# Tuning a minibinder against a STAS domain protein

The target is a STAS domain-containing protein from Actinomycetes, and the sequence shown may be just one domain of it.

Target sequence: MSEPFPPPQAELCSVRRERQAVRLRGDIDLVNAAEIADRLVAEVEAGAWHLDLSEVDYCGVAGLRALLAACDALRARGGTLRLTCSPSVLRALEICELNRAGLELVAADPAGGEEAGW

The binder is a helical minibinder of 74 residues that starts as: MSEYARDHERLGRRLRAMATTPRARRLLPRLERIKRRLDRLDPEARASGDFREFRRTEREHSRLADRIWEASRQ

Folding the sequences together gives this model.
Amino acid sequence: MSEPFPPPQAELCSVRRERQAVRLRGDIDLVNAAEIADRLVAEVEAGAWHLDLSEVDYCGVAGLRALLAACDALRARGGTLRLTCSPSVLRALEICELNRAGLELVAADPAGGEEAGW
Amino acid sequence: MSEYARDHERLGRRLRAMATTPRARRLLPRLERIKRRLDRLDPEARASGDFREFRRTEREHSRLADRIWEASRQ
Repeated sequence: MSEPFPPPQAELCSVRRERQAVRLRGDIDLVNAAEIADRLVAEVEAGAWHLDLSEVDYCGVAGLRALLAACDALRARGGTLRLTCSPSVLRALEICELNRAGLELVAADPAGGEEAGW
Repeated sequence: MSEYARDHERLGRRLRAMATTPRARRLLPRLERIKRRLDRLDPEARASGDFREFRRTEREHSRLADRIWEASRQ
């Protein structure tokens, strides 16, 4: 058995702090968006400035609001949040016109983003 | 109307404004049907605590939104 799927209902999306970045993997929707938002705001307040969303396969509108909460928290501290985004997250941000909010967006390499080193 | 329902309504308005090609416009009625399903499923999922059907439907909605977006950029 490969690495098990996240536990049902409780962990649709893993969140891991790595130095100044926070790596997210999985899905962000209405079920977990509030908890994700609280965690991201706390990490930004603790010094993070980069969210790695390259392994986020789905980010619904509730998830986008969680990303904005982190953006607002960092902006309140005078910083600009960097987002490394999968293609689907980039499209969602564009459709919702959130790619203009003073975020620094970086496209992930779908085939090998973690190893490619952007 | 819940905040979630308002967000999807806003998304729908943006997609309708972007859908200038015939291909994109033909997909809009289906998007509206899925949105109505989400509106029905939202209170049911909150009452039962079971969000599995709601989440599947939301992903269907999102995939269709992507198709409309792509068809609008042709």

The site on the target mixes charged and nonpolar patches. At one end, the acidic D27 and D29 lie near L30, V31 and Y58. Elsewhere, helices present the nonpolar V61, I95 and C96 alongside the charged R65, R91 and E94. The starting binder meets this surface with helices 1 and 3 and the loop before helix 3.

All structures and changes in binding here are predicted rather than measured. Each mutant is made from the running best and compared with it.

## D66V/E70R

Is D66V/E70R predicted to be affinity-enhancing, affinity-reducing or neutral? Affinity-enhancing, by a large margin.

Both positions lie on binder helix 3. D66 forms a salt bridge with the target's R91, whereas V66 rests against the target's terminal W118. The binder's E70 only grazes R91; R70 puts a like charge near it but pairs with the target's E114. The binder's S62 also gains contacts with the target's Y58 and G117. Engaging the target's tail plausibly outweighs the poorer charge match at R91, though neither mutation can be credited alone. This mutant becomes the running best.

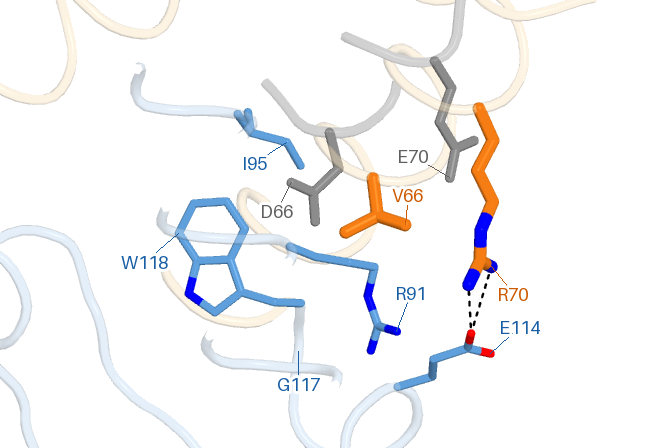
D66V/E70R, with old side chains in gray, new ones in orange, and target residues R91, I95, E114, G117 and W118 in blue. Throughout, dashed lines are the polar contacts of just the one model drawn; some don't hold up in repeat predictions, and the text doesn't count them.

## D39F/W69Y

Would you label D39F/W69Y a gain, a loss or neutral for predicted binding? A loss.

Position 39, on binder helix 2, has no lasting target contact before or after. On helix 3, W69 spans the target's R91, E94 and I95, while the smaller Y69 keeps only I95. Reduced coverage may matter in this setting, but so may an indirect effect of F39. The running best stands.

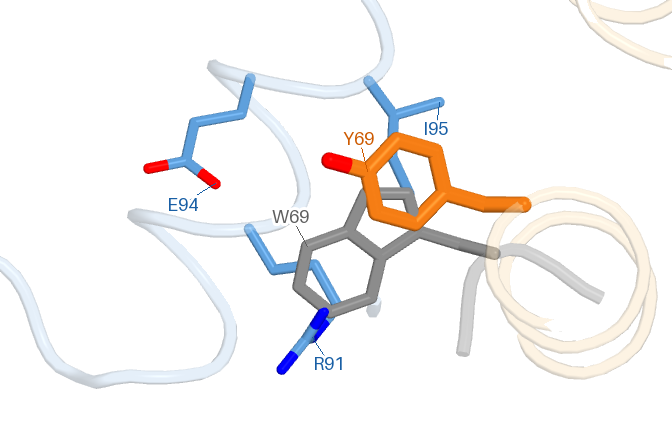
W69Y beside target residues R91, E94 and I95.

## S62G/R70Q

Can you tell whether S62G/R70Q improves or worsens modelled binding? It worsens it greatly.

On binder helix 3, S62 hydrogen-bonds to the target's Y58 and touches G117 and W118, while R70 pairs with E114. Glycine lacks the hydroxyl and tends to loosen helices, and glutamine lacks the charge. Either could hurt, but the mutant cannot be placed reliably on the target, and it is dropped.

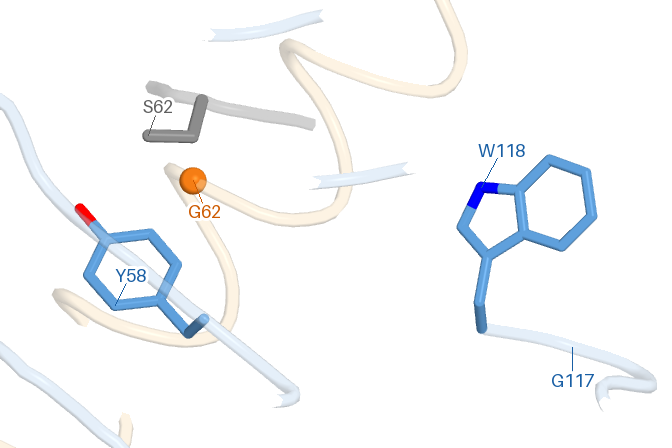
S62G with target residues Y58, G117 and W118.

## L11Q/R63E

Is L11Q/R63E expected to strengthen the binder's hold? No, predicted binding gets much weaker.

L11, on binder helix 1, lightly brushes the target's V61, I95, C96 and W118, and R63, on helix 3, lies against G117. Glutamine may be too polar for those nonpolar neighbours, and glutamate may be repelled by the acidic tail. With no dependable model of the complex, both ideas are inferences. Neither mutation is kept.

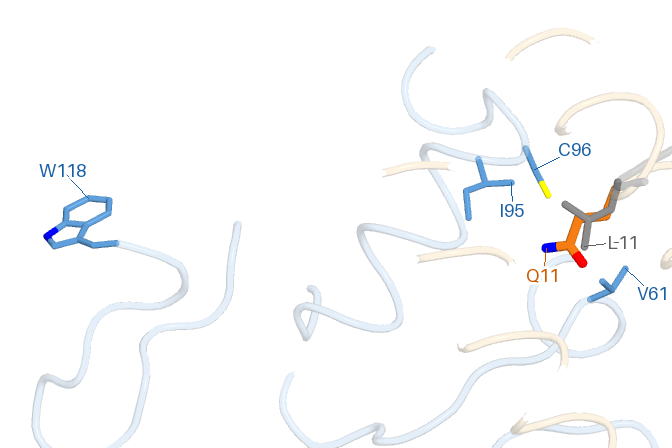
L11Q among target residues V61, I95, C96 and W118.

## R55E/S62H

How would you classify the computed effect of R55E/S62H on affinity? Strongly affinity-reducing.

R55, on binder helix 3, forms salt bridges with the target's D27 and D29, so glutamate would face charges of its own sign. Histidine meanwhile puts a bulky ring where the binder's small S62 meets Y58 and the tail. Repulsion and crowding are plausible, although the new arrangement is uncertain. The running best is unchanged.

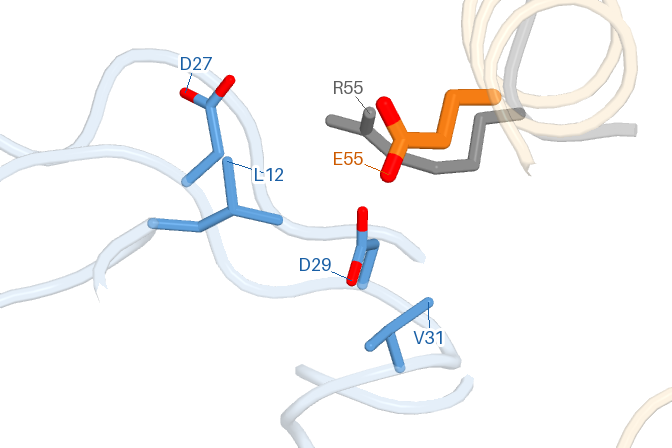
R55E near target residues L12, D27, D29 and V31.

## R55N/S62V

Does R55N/S62V count as a predicted gain, a loss or neutral? A large loss.

Asparagine at binder position 55 is short and uncharged, so it cannot replace the salt bridges to the target's aspartates. Valine at 62 cannot reproduce serine's hydrogen bond to the target's Y58. No trustworthy pose emerges, and the mutant is discarded. Changing this pair can evidently be costly even without a charge reversal.

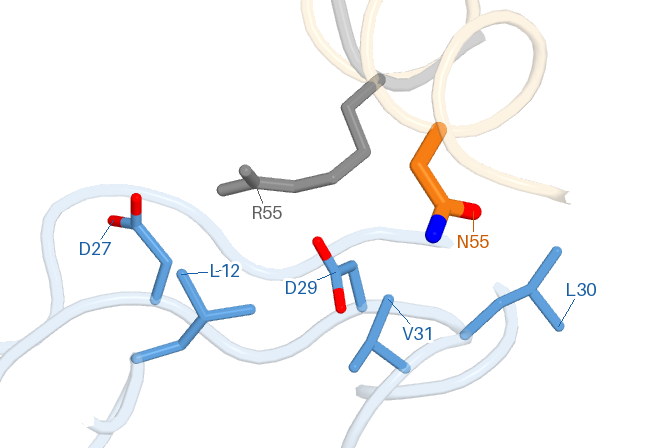
R55N with target residues L12, D27, D29, L30 and V31.

## Y4F/A65M

Does Y4F/A65M improve or worsen predicted binding? It worsens it sharply.

Y4, on binder helix 1, sits against the target's L30, V61 and A62, and phenylalanine removes only its hydroxyl. A65, on helix 3, is just within reach of the target's I95 and W118, where methionine may need more room than is available. The docking is too uncertain for contacts to explain the result, and the running best stays.

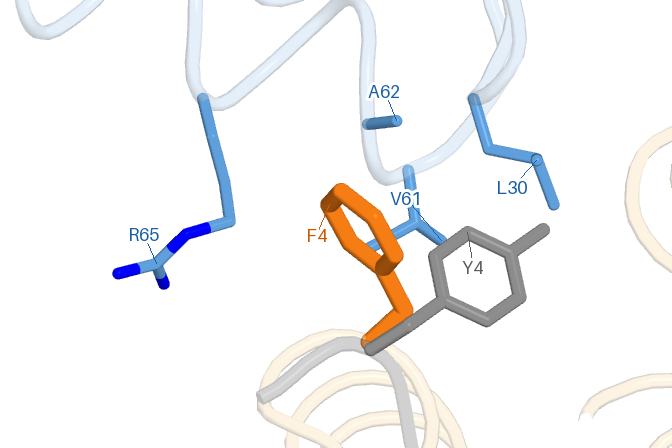
Y4F beside target residues L30, V61, A62 and R65.

## F51N/R70Y

Does F51N/R70Y tighten the binder's modelled grip? No, it becomes far weaker.

The binder's loop residue F51 covers the target's L30 and V31, a greasy patch that polar asparagine probably suits poorly. Tyrosine at binder position 70 also gives up the salt bridge to the target's E114. The mutant finds no convincing placement and is set aside, with the blame undivided.

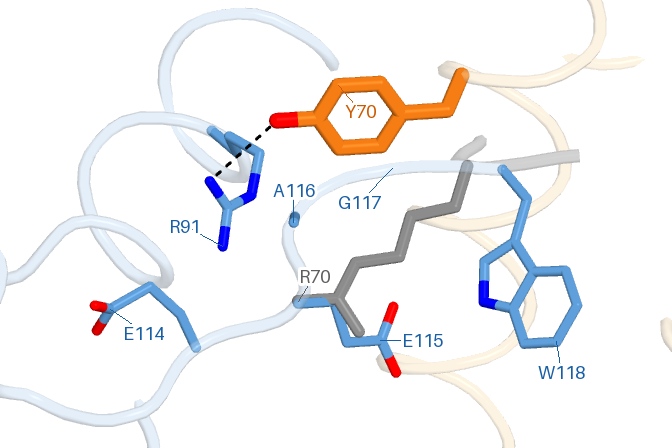
R70Y with target residues R91 and E114 through W118.

## R59M/R73L

Should R59M/R73L be classed as enhancing, reducing or neutral for predicted affinity? Reducing, and greatly so.

The binder's R59 pairs with the target's D27 and D29 and leans on Y58 and A116. Near the binder's end, R73 pairs with the target's E94. Both replacements keep some bulk but remove the positive charge, a likely cost against acidic partners. The resulting contacts are unclear, and neither mutation goes forward.

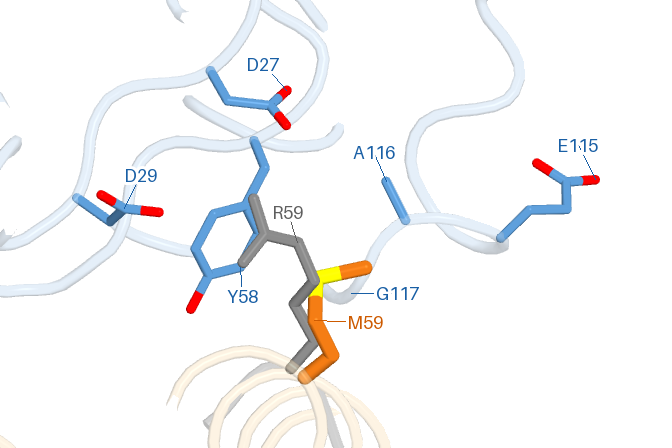
R59M, laid onto the earlier design's pose, with target residues D27, D29, Y58 and A116.

## H8M/W69Y

Is H8M/W69Y a gain, a loss or neutral in computed binding? A large gain.

On binder helix 1, M8 touches the target's V61 as H8 does, but its flexible, nonpolar chain may suit valine better. Y69 gives up tryptophan's contact with the target's R91, stays against E94 and I95, and adds a hydrogen bond to E94. The binder's L11 settles onto the target's I95 and C96, while S62 lets go of Y58 and G117.

W69Y loses when paired with D39F, so its companion appears to matter, though H8M is not tested alone. This mutant becomes the running best.

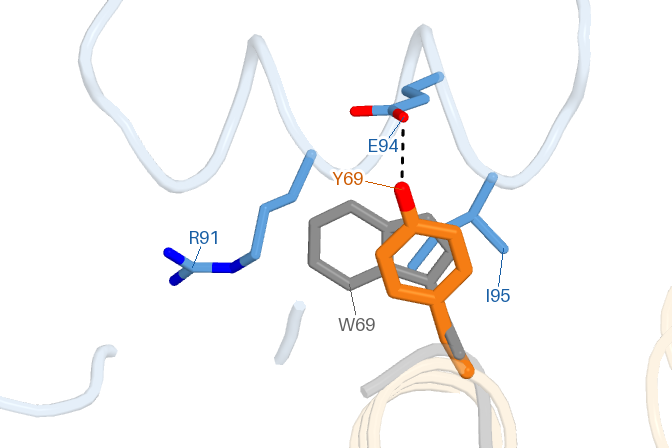
W69Y with target residues R91, E94 and I95.

## R10A/R14I/Y69F

Can you tell whether R10A/R14I/Y69F improves or worsens predicted binding? It worsens it by a wide margin.

On binder helix 1, R10 has no stable partner, but R14 hydrogen-bonds to the backbone of the target's E94 and I95 and pairs with E97. Isoleucine cannot make these polar contacts, and F69 lacks the hydroxyl that reaches E94. The pose is unresolved and no single mutation can be blamed. The running best holds.

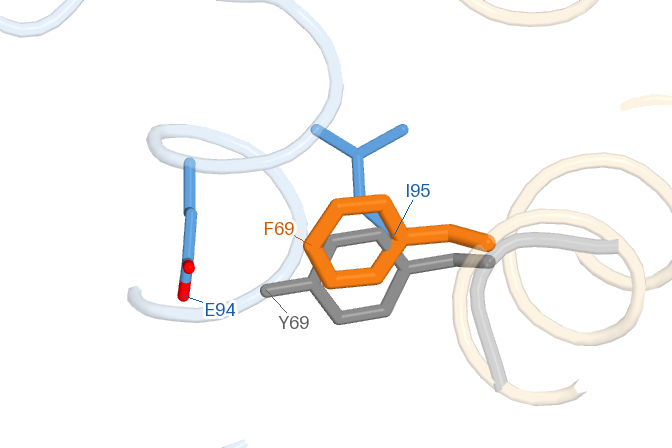
Y69F, laid onto the earlier design's pose, with target residues E94 and I95.

## F54M/R59G

Is F54M/R59G predicted to strengthen binding? No, it is expected to get much weaker.

On binder helix 3, F54 rests on the target's L30, while R59 bridges to D27 and D29 and lies along Y58. Methionine stays nonpolar but loses the flat ring, and glycine removes the arginine side chain entirely. The result fits a need for positive charge at 59, though no reliable structure supports that reading. The mutant is dropped.

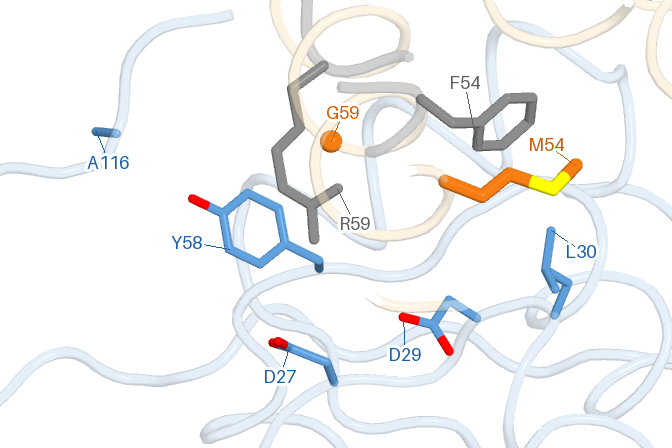
F54M/R59G with target residues D27, D29, L30, Y58 and A116.

## R14K/F54Y

Is R14K/F54Y modelled as affinity-enhancing, affinity-reducing or neutral? Strongly affinity-reducing.

The binder's K14 hydrogen-bonds to the backbone of the target's C96, replacing arginine's contacts with E94, I95 and E97. Y54 still meets the target's L30, but the binder shifts and its L11 leaves I95 and C96. Even conservative mutations can apparently disturb neighbouring packing. Neither is kept.

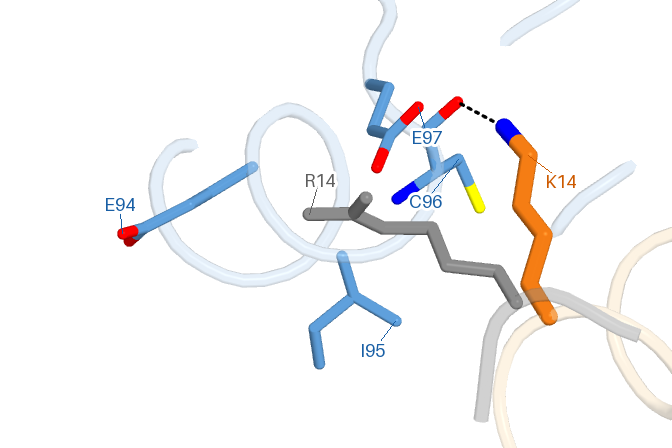
R14K beside target residues E94, I95, C96 and E97.

## R14H/R63M

Which label fits the predicted binding of R14H/R63M: gain, loss or neutral? Loss, and a large one.

Histidine at binder position 14 is shorter than arginine and mostly uncharged, so it may surrender the salt bridge to the target's E97 without compensation. Methionine cannot keep the hydrogen bond from the binder's R63 to the backbone of the target's A116. These readings are tentative because the complex is poorly defined. The running best remains.

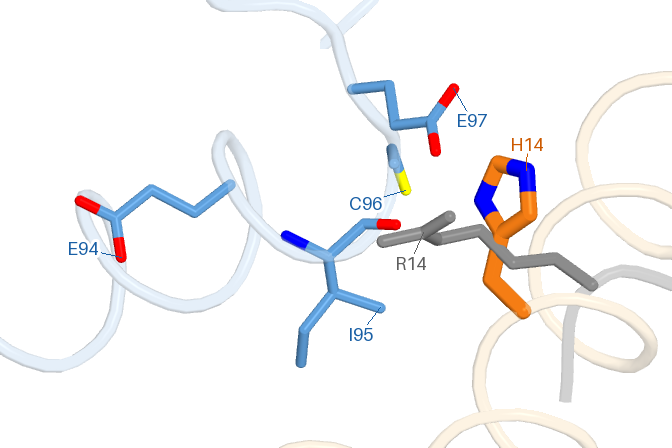
R14H near target residues E94, I95, C96 and E97.

## R14L/R55F

Does R14L/R55F improve or worsen computed binding? It worsens it severely.

Both binder arginines become nonpolar. Leucine forgoes the polar contacts around the target's E97, and phenylalanine cannot form salt bridges with D27 and D29. The mutant has no well-supported position on the target, but its outcome matches the other losses involving R55. It is not carried forward.

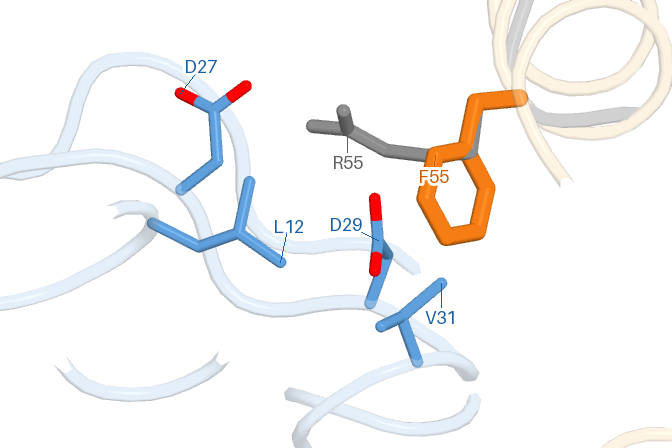
R55F, laid onto the earlier design's pose, with target residues L12, D27, D29 and V31.

## R14N/F51L/R70Y

Does R14N/F51L/R70Y strengthen the predicted hold on the target? No, it gets far weaker.

The binder's N14 hydrogen-bonds to the target's E97 and the backbone of I95, without arginine's salt bridge. L51 keeps the contact with the target's V31, and Y70 rests on R91, removing a like-charge pairing. Yet the binder moves, and its S62, R63 and V66 lose their packing against the target's G117 and W118. That release of the tail may explain the loss. The running best stands.

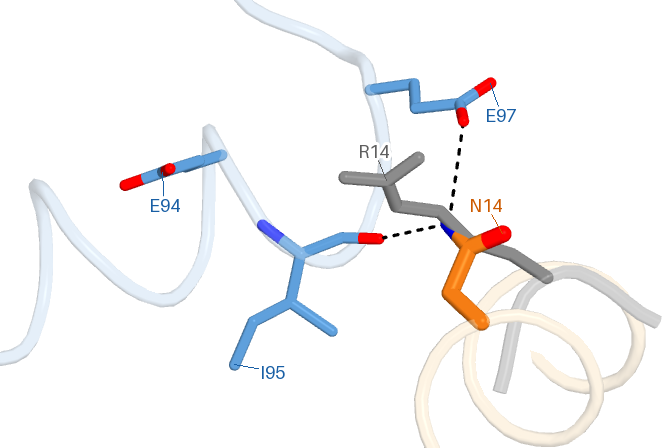
R14N with target residues E94, I95 and E97.

## R10E/R14I/D42E

Would you classify R10E/R14I/D42E as enhancing, reducing or neutral for predicted affinity? Affinity-enhancing.

Binder position 10 still has no lasting target contact. I14 trades arginine's polar bonds for packing against the target's C96 and E97. On helix 2, the longer E42 reaches the target's L30, which D42 does not, and the binder's R46 and F51 join it there. Some contacts go, including the hydrogen bond from Y69 to the target's E94.

Fuller coverage of L30 may offset those losses. R14I also occurs in a losing mutant, so it cannot take the credit alone. This mutant becomes the running best.

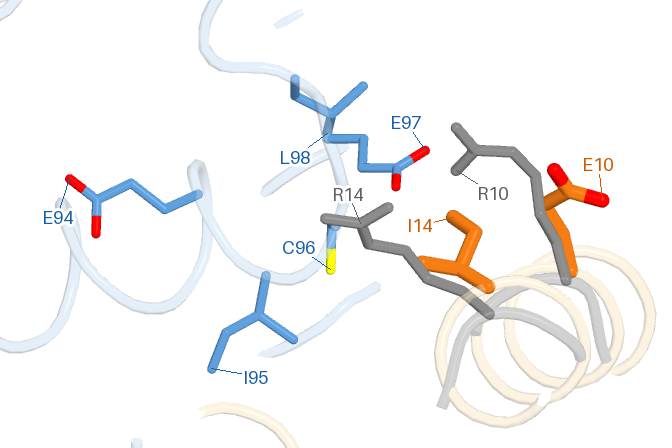
R10E/R14I with target residues E94, I95, C96, E97 and L98.

## R63K/Y69R

Is R63K/Y69R a gain, a loss or neutral for modelled binding? A large loss.

The binder's R63 touches the target's G117, and lysine keeps its charge with a different tip. Y69 lies on the target's I95, where arginine would replace an aromatic ring with a charged group. That seems the likelier problem, but the placement is too doubtful to confirm it. Neither mutation is kept.

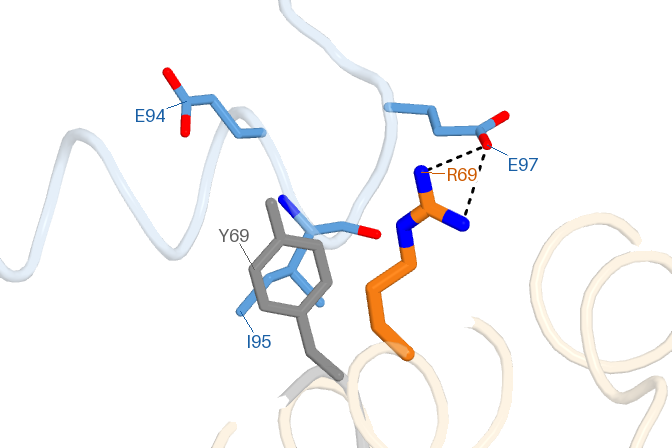
Y69R beside target residues E94, I95 and E97.

## The resulting design and its interface

The overall best combines D66V/E70R, H8M/W69Y and R10E/R14I/D42E. It is predicted to bind far better than the start, with a confidently modelled interface.

Final sequence: MSEYARDMEELGRILRAMATTPRARRLLPRLERIKRRLDRLEPEARASGDFREFRRTEREHSRLAVRIYRASRQ

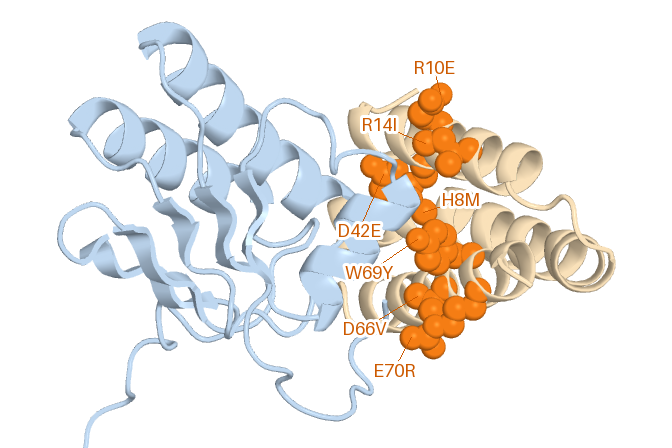
The whole final complex, with the target in pale blue, the binder in pale orange and side chains that differ from the start as orange spheres.

Because every mutant combines mutations, preferences at single positions are inferences. The predictions favor arginines at binder positions 55 and 59, facing the target's D27 and D29. The binder's acidic E3 and D7 pair with the target's R65, though neither is varied.

They also favor nonpolar cover for the target's nonpolar patches. The binder's aromatic Y4, F51 and F54 gather around L30 and V31, assisted by E42 and R46. Its M8 meets V61, its L11 and I14 meet C96, and its Y69 meets I95. Against the target's tail, the favored set is a small polar S62, an arginine at 63 and a nonpolar V66, with R70 retained despite its nearness to the target's R91.

The predictions disfavor mutants that remove positive charge opposite the aspartates, put polar side chains at binder positions 11 or 51, place glycine in helix 3, or add bulk at 62 or 65. Positions 14 and 69 are best judged together with the mutations that accompany them.